The target was the competence protein TfoX from Paenibacillaceae, or possibly one domain of it: MLMKKTMGLKNIGAKTEPWLREVGVNGYNDLNRIGSVETYRRLKSMYPDKINLLALYALEAALWNIHWLELAPDVKEQLKHEAQAALANTHNSPD

The starting design was a 90-residue minibinder: SNDGYFDEFDFYIDIREAISEYRRNDRRMRREIRRLYRRYFRRYPQFERVFERFLRRIMSRRPEEGYERYAFRELDEFFEDLDREVRRSQ

Predicted starting complex, target first:
């Protein structure tokens, strides 16, 4: 067994792992390279009715190997701001 | 850090599915949502009051046209309330 899988990522369970694979995240290294905000944007695009800010916080906390409840308040606010900007740019490709 | 079986996003998805599946059966919906809460939050007794507030809110109001939207908004508020509860203990 040579490959590390997202199944070991904290905050990420069996329901969510297939969705991460669909957006190009197969483990920690992919998540770290793509980043929590872009991963969230991709997930939100595919599952708009199921994805909310909890997913964003869970992804960022997974990068730090902590529970999402342990994210600092200012980190959550910055993530929220970045996600709003990312969604606005993706939806209409505005300049 | 807690190494338990606390998969918060799976809980969120499971609750949304329970609401959609059982929205027309109050008794079953309440039972399933309580079962999911106990499964995921057994190690966190400090959250019981926050959860019961959420459950009371979604069980006490049933707008027919927008119930799922209402209930999902209340679920989002539950997670914000959890965050506030954690911050108060710090």
């Amino acid at each position: 067994m040579l490959m590390k899988k997202t199944m070991g990522l904290k905050n990420i369970g069996a329901k969510t792992e297939p969705w991460l694979r669909e957006v190009g995240v197969n483990g920690y290294n992919d998540l770290n390279r793509i980043g929590s905000v872009e991963t969230y944007r991709r997930l939100k695009s595919m599952y708009p009715d199921k994805i909310n800010l909890l997913a964003l916080y869970a992804l960022e906390a997974a990068l730090w190997n902590i529970h999402w409840l342990e994210l600092a308040p200012d980190v959550k606010e910055q993530l929220k701001h970045e996600a709003q900007a990312a969604l606005a740019n993706t939806h209409n490709s505005p300049d | 850090s807690n190494d338990g079986y606390f998969d918060e996003f799976d809980f969120y998805i499971d609750i949304r599915e329970a609401i959609s599946e059982y929205r027309r059966n109050d008794r079953r919906m309440r039972r399933e949502i309580r079962r999911l809460y106990r499964r995921y939050f057994r190690r966190y007794p400090q959250f019981e009051r926050v959860f019961e507030r959420f459950l009371r809110r979604i069980m006490s109001r049933r707008p027919e046209e927008g119930y799922e939207r209402y209930a999902f908004r209340e679920l989002d508020e539950f997670f914000e309330d959890l965050d506030r509860e954690v911050r108060r203990s710090q």

The site had a hydrophobic part, formed by target residues W19, I51, L54 and A55 with W68 and L69 nearby, and a lysine-rich edge running from K5 through K10 to K15. The binder's first helix lay against the stretch from G13 to W19 and the region around N52, while its fourth helix reached L54, W68, L69, P73 and K76. All structures and effects on binding described here came from calculation, and none was measured. Each round mutated the best design so far, called the reference, and was compared with it.

The first round changed D to K at position 10 and R to F at position 87, and gave a predicted loss. Binder D10, in the first helix, had hydrogen bonded to target T16 and the backbone of A14, while R87, in the fourth, had rested against target P73. The mutant could not be placed on the target with confidence. A lysine cannot accept hydrogen bonds as aspartate does, and would bring positive charge beside target K15, but the two mutations were not separated.

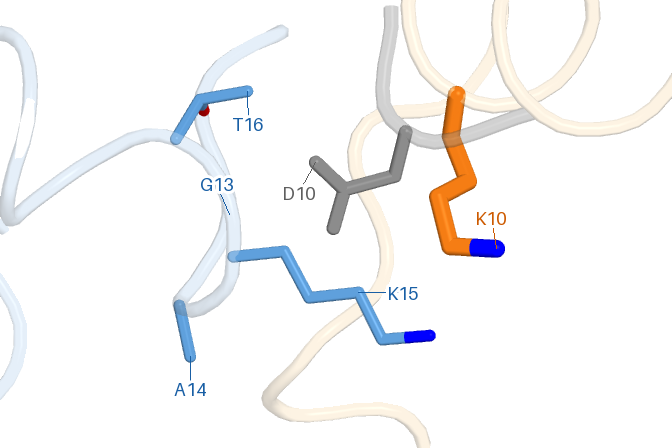
D to K at position 10 near target G13, A14, K15 and T16, with the old side chain gray, the new one orange and target residues blue. Only one of the repeated predictions is pictured each time, with dashes for its possible hydrogen bonds; only those that persist from model to model count as bonds in the text.

With E to D at position 17 and L to K at position 82, predicted binding was essentially unchanged. The shorter acid kept the salt bridge to target K15, and binder K82 lay against target W68 where leucine had only grazed L69. Small gains and losses elsewhere may have offset one another, and the starting design remained the reference.

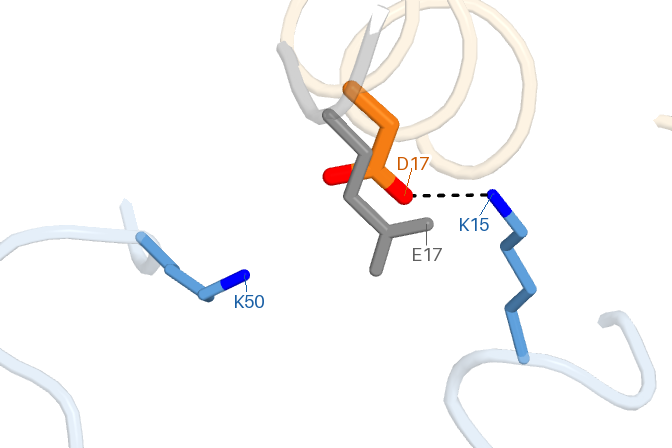
E to D at position 17, with target K15 and K50.

Changing F to P at position 9 together with E to K at position 17 was predicted to be damaging. No reliable complex emerged. Binder F9 had sat among target T16, W19, I51, L54 and A55, a space that proline could hardly fill. Reversing the charge at 17 would also set a lysine against target K15, so either mutation could have been responsible.

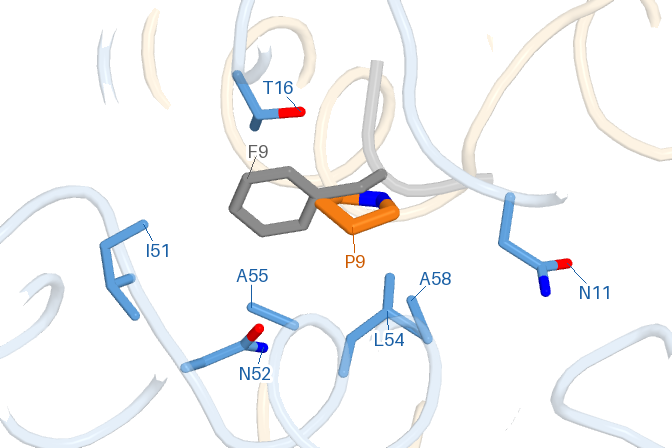
F to P at position 9, with target residues including T16, I51, L54 and A55.

The next pair, I to K at position 13 and E to Q at position 17, was disfavored by the calculation. Binder I13 had covered target W19 and part of K15, and E17 had paired with the charge of that lysine. The mutant's binding mode was uncertain, but adding a positive charge and removing a negative one beside K15 was a plausible cause.

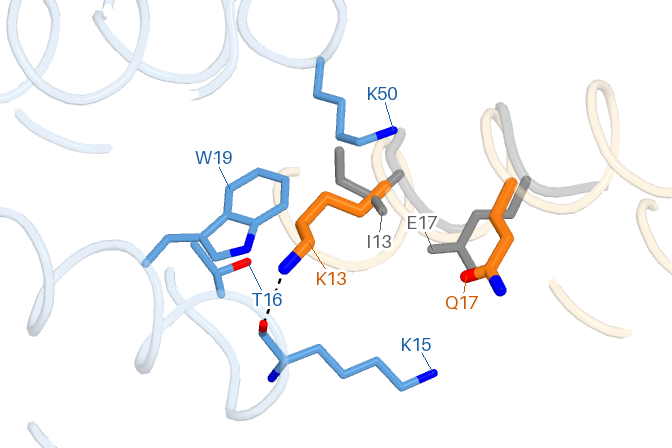
I to K at position 13 and E to Q at position 17, with target K15, T16, W19 and K50.

R to Y at position 43, on its own, was predicted to be tolerated, with no clear gain. Neither side chain at this position in the second helix made lasting contact with the target. Some contacts shifted elsewhere, including a new salt bridge from binder D7 to target K5, but the reference stayed as it was.

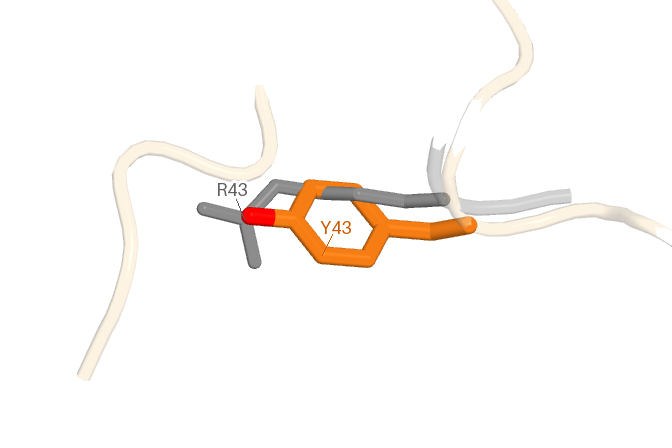
R to Y at position 43, with no target residue close enough to be drawn.

E to A at position 8 brought a predicted gain. Binder E8, near the start of the first helix, had hydrogen bonded to target W68. Alanine gave up that bond but still touched the tryptophan, and its backbone now hydrogen bonded to the backbone of target N11. Binder D7 also settled against target G13. The smaller side chain probably let this end of the helix sit closer to the target loop. The A8 design became the reference.

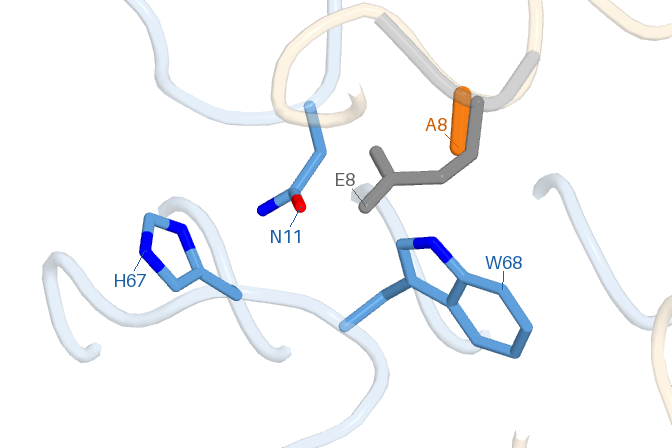
E to A at position 8, with target N11, H67 and W68.

D to E at position 14, combined with another try of R to Y at position 43, was expected to enhance affinity. Binder E14 still lay along target K15 but lacked the salt bridge that aspartate had made, and Y43 stayed clear of the target, so the contacts did not explain the result. The earlier neutral outcome for Y43 hinted that position 14 mattered more, though that test had lacked A8. Both mutations were carried forward.

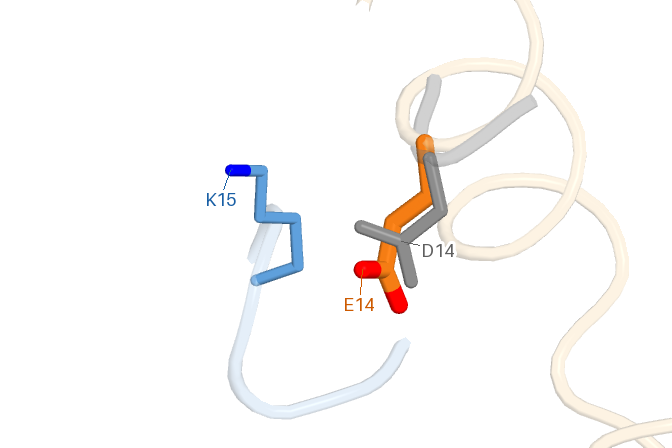
D to E at position 14, with target K15.

Predicted binding was reduced by E to Q at position 14 with R to Y at position 87. Binder Q14 kept the contact with target K15, and Y87 kept the one with P73 while removing a positive charge near target K76. That relief might have been expected to help. Losing negative charge near K15 may have outweighed it, but the contacts offered no clear answer.

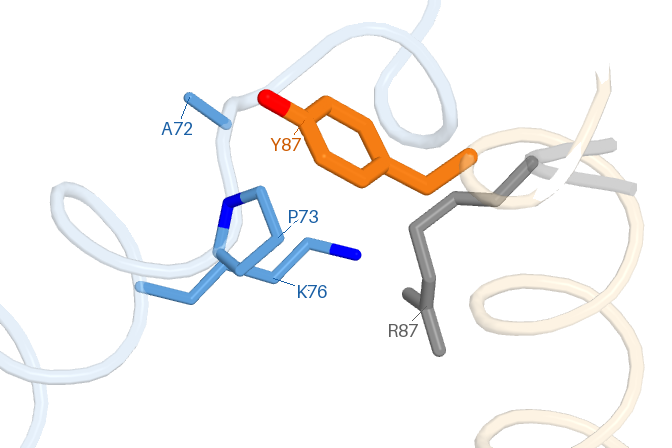
R to Y at position 87, with target A72, P73 and K76.

A large predicted loss followed F to V at position 9 and R to N at position 87. In the reference, binder F9 touched target I12, T16, W19, I51 and A55 and made a backbone hydrogen bond with N11. Valine reached only L54, and binder N87 merely brushed target P73 and K76. Binder D7, D10 and Y12 each lost a polar contact too. An underfilled pocket seemed the likelier cause, although position 87 could have contributed.

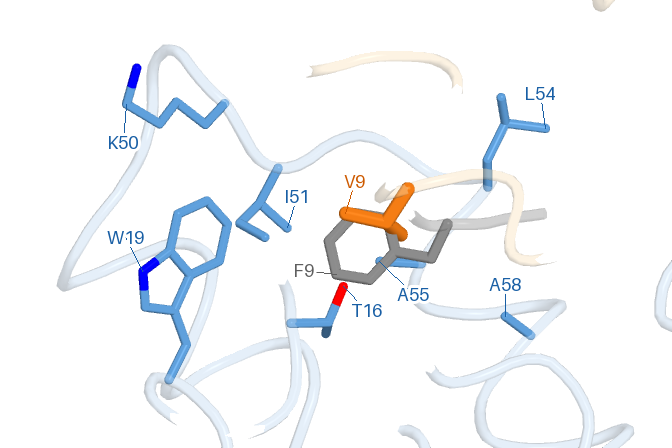
F to V at position 9, with target residues including T16, W19, I51, L54 and A55.

The calculation strongly disfavored A to S at position 8 paired with L to H at position 82. Serine hydrogen bonded to target H67 and W68, but the backbone bond to N11 disappeared and binder F9 lost touch with target W19. Binder H82 gave up the leucine's faint contacts with W68 and L69. Like the original glutamate, serine may have drawn the helix toward W68 at the expense of the N11 loop, though its effect was not isolated.

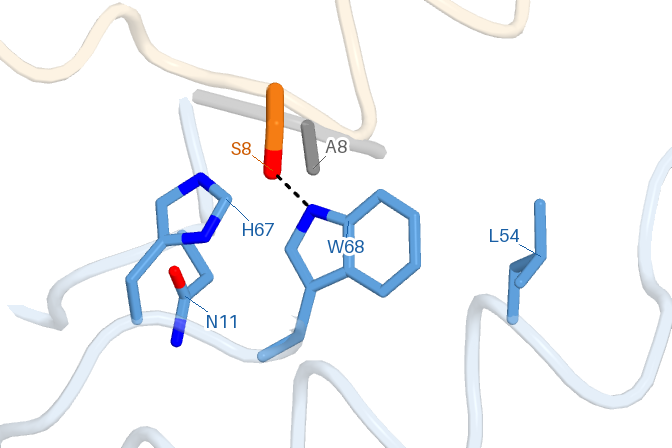
A to S at position 8, with target N11, L54, H67 and W68.

The single mutation D to S at position 10 was expected to reduce affinity sharply. Binder D10 had been hydrogen bonding to the backbone of target G13, A14, K15 and T16, and to the T16 side chain. Serine retained only a contact with K15, and the bonds from binder D7 to target K5 and from binder Y12 to target N52 were lost as well. A carboxylate suits a cluster of backbone NH groups at the start of a helix, and a short, neutral hydroxyl apparently could not replace it.

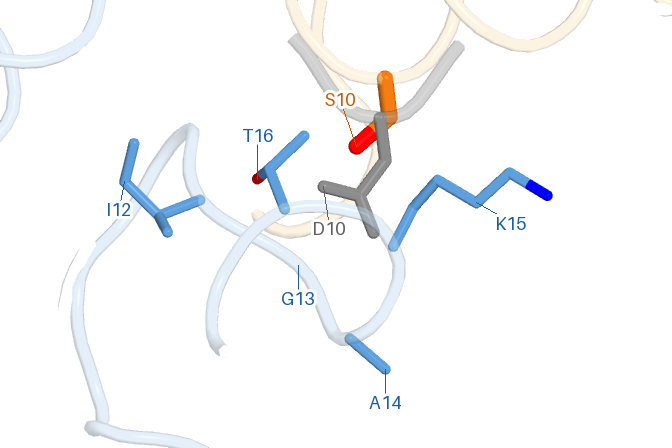
D to S at position 10, with target I12, G13, A14, K15 and T16.

For I to N at position 13, the result was a predicted loss. Asparagine still touched target K15 and W19 but no longer T16, and neighboring binder residues D7 and D10 lost some of their hold on the loop from N11 to G13. A polar amide was probably a poorer partner than isoleucine for the tryptophan ring and the aliphatic part of the lysine.

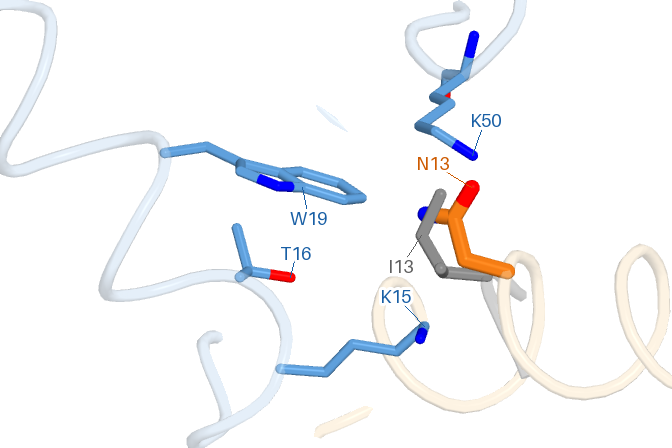
I to N at position 13, with target K15, T16, W19 and K50.

F to Q at position 9 was predicted to be severely damaging. Glutamine touched target T16 and found hydrogen bonds to the backbone of K50 and A55, but abandoned I12, W19 and I51 along with the backbone bond to N11. As a lone mutation, it showed that the new polar contacts did not make up for the ring in the model. Together with the proline and valine results, it suggested that this pocket needed both bulk and hydrophobicity.

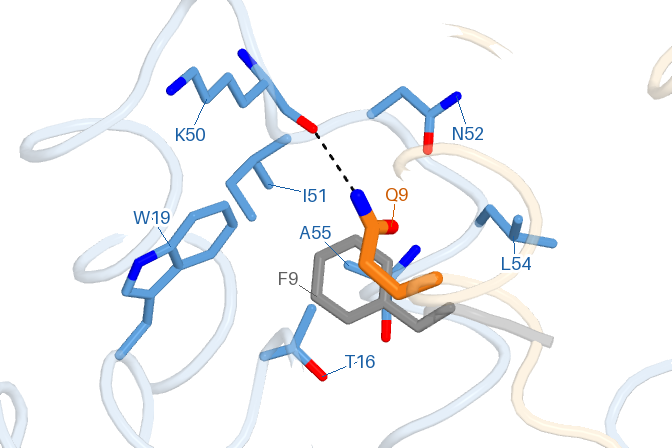
F to Q at position 9, with target residues including T16, W19, K50, I51 and A55.

Predicted binding was greatly reduced by Y to R at position 12 with D to L at position 83. Binder Y12 had hydrogen bonded to target N52 and leaned on L54. Arginine stayed beside N52 but lost both interactions, bonding instead to the backbone of K50. In the fourth helix, L83 added a contact with target L69 at the cost of the salt bridge to K76. Both mutations made the binder more positive against a lysine-rich surface, and their costs could not be told apart.

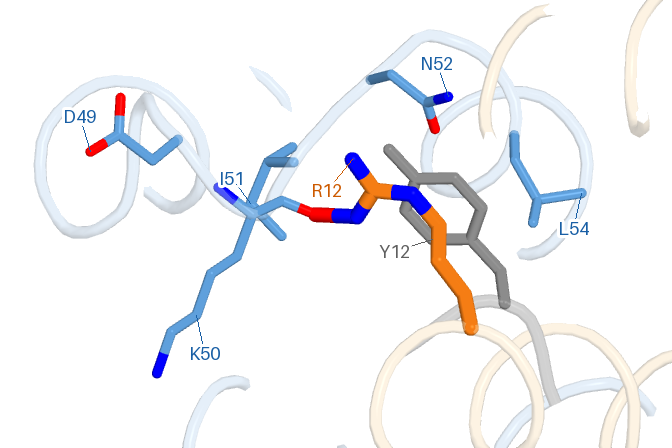
Y to R at position 12, with target residues including K50, N52 and L54.

F to D at position 6 and F to Q at position 41 gave a large predicted gain. Binder F6, in the loop before the first helix, had lain against target H67 and bonded to it through the backbone. Aspartate instead formed a salt bridge with target K10 and a backbone hydrogen bond with N11, extending the binder's grip along that loop. Position 41, in the second helix, had no persistent target contact before or after. The contacts pointed to D6, but an indirect effect of Q41 could not be excluded. Both entered the reference.

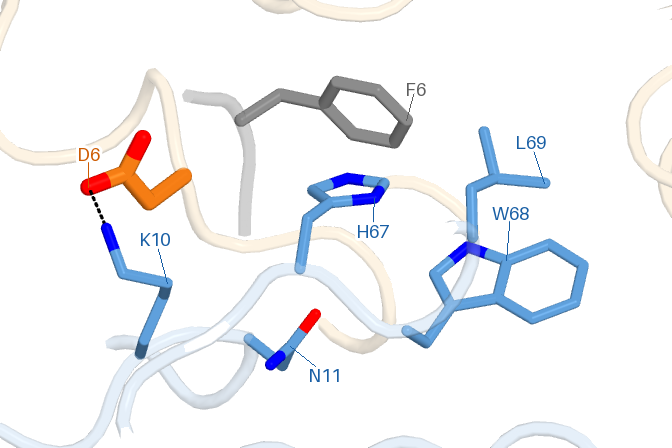
F to D at position 6, with target K10, N11, H67, W68 and L69.

D to T at position 7 with E to N at position 14 was expected to reduce affinity. Binder T7 kept the contacts with target I12 and G13 but lost the salt bridge to K5, while N14 gained a hydrogen bond to target K15. Neither that bond nor a new one from binder Y40 to target W68 compensated, perhaps because two negative charges had been removed from beside the target's lysines.

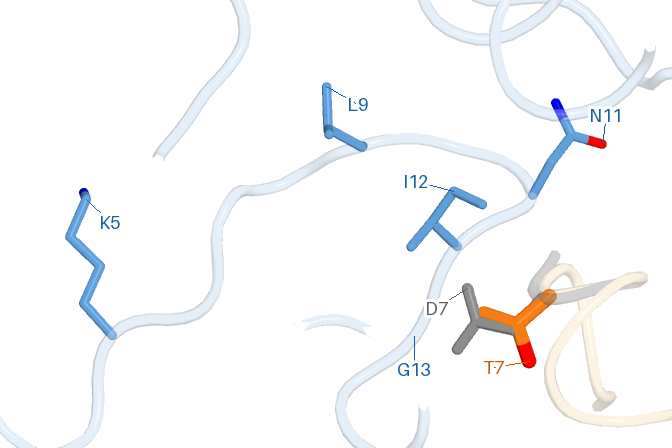
D to T at position 7, with target K5, L9, N11, I12 and G13.

The best design overall was therefore the one carrying D6, A8, E14, Q41 and Y43. Its predicted binding was much improved over the start, and its interface was modelled with confidence: SNDGYDDAFDFYIEIREAISEYRRNDRRMRREIRRLYRRYQRYYPQFERVFERFLRRIMSRRPEEGYERYAFRELDEFFEDLDREVRRSQ

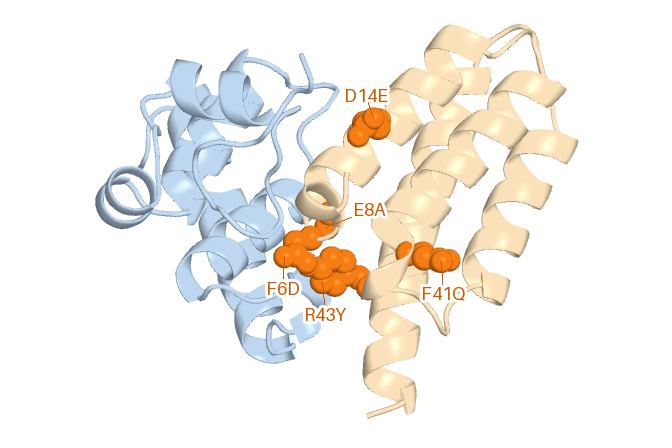
The final complex, with the target pale blue, the binder pale orange and the side chains that differ from the start shown as orange spheres.

The predictions favored a binder built around its first helix and the loop before it. Single mutations gave the clearest support for a large hydrophobic ring at position 9 in the pocket by target W19 and I51, an aspartate at 10 against the backbone from G13 to T16, a hydrophobic side chain at 13 over W19, and alanine at 8, where the backbone could pair with target N11. Paired mutations suggested, less firmly, acids at 6, 7, 14 and 17 facing target K10, K5 and K15, a tyrosine at 12 beside N52 and L54, and an aspartate at 83 for K76. Binder F47, F79 and V86 covered target L54, W68 and L69 but were never varied. The calculation tended to disfavor small or polar residues at 9, polar ones at 8 and 13, and the loss of negative charge near the target's lysines, even when the replacement made new hydrogen bonds.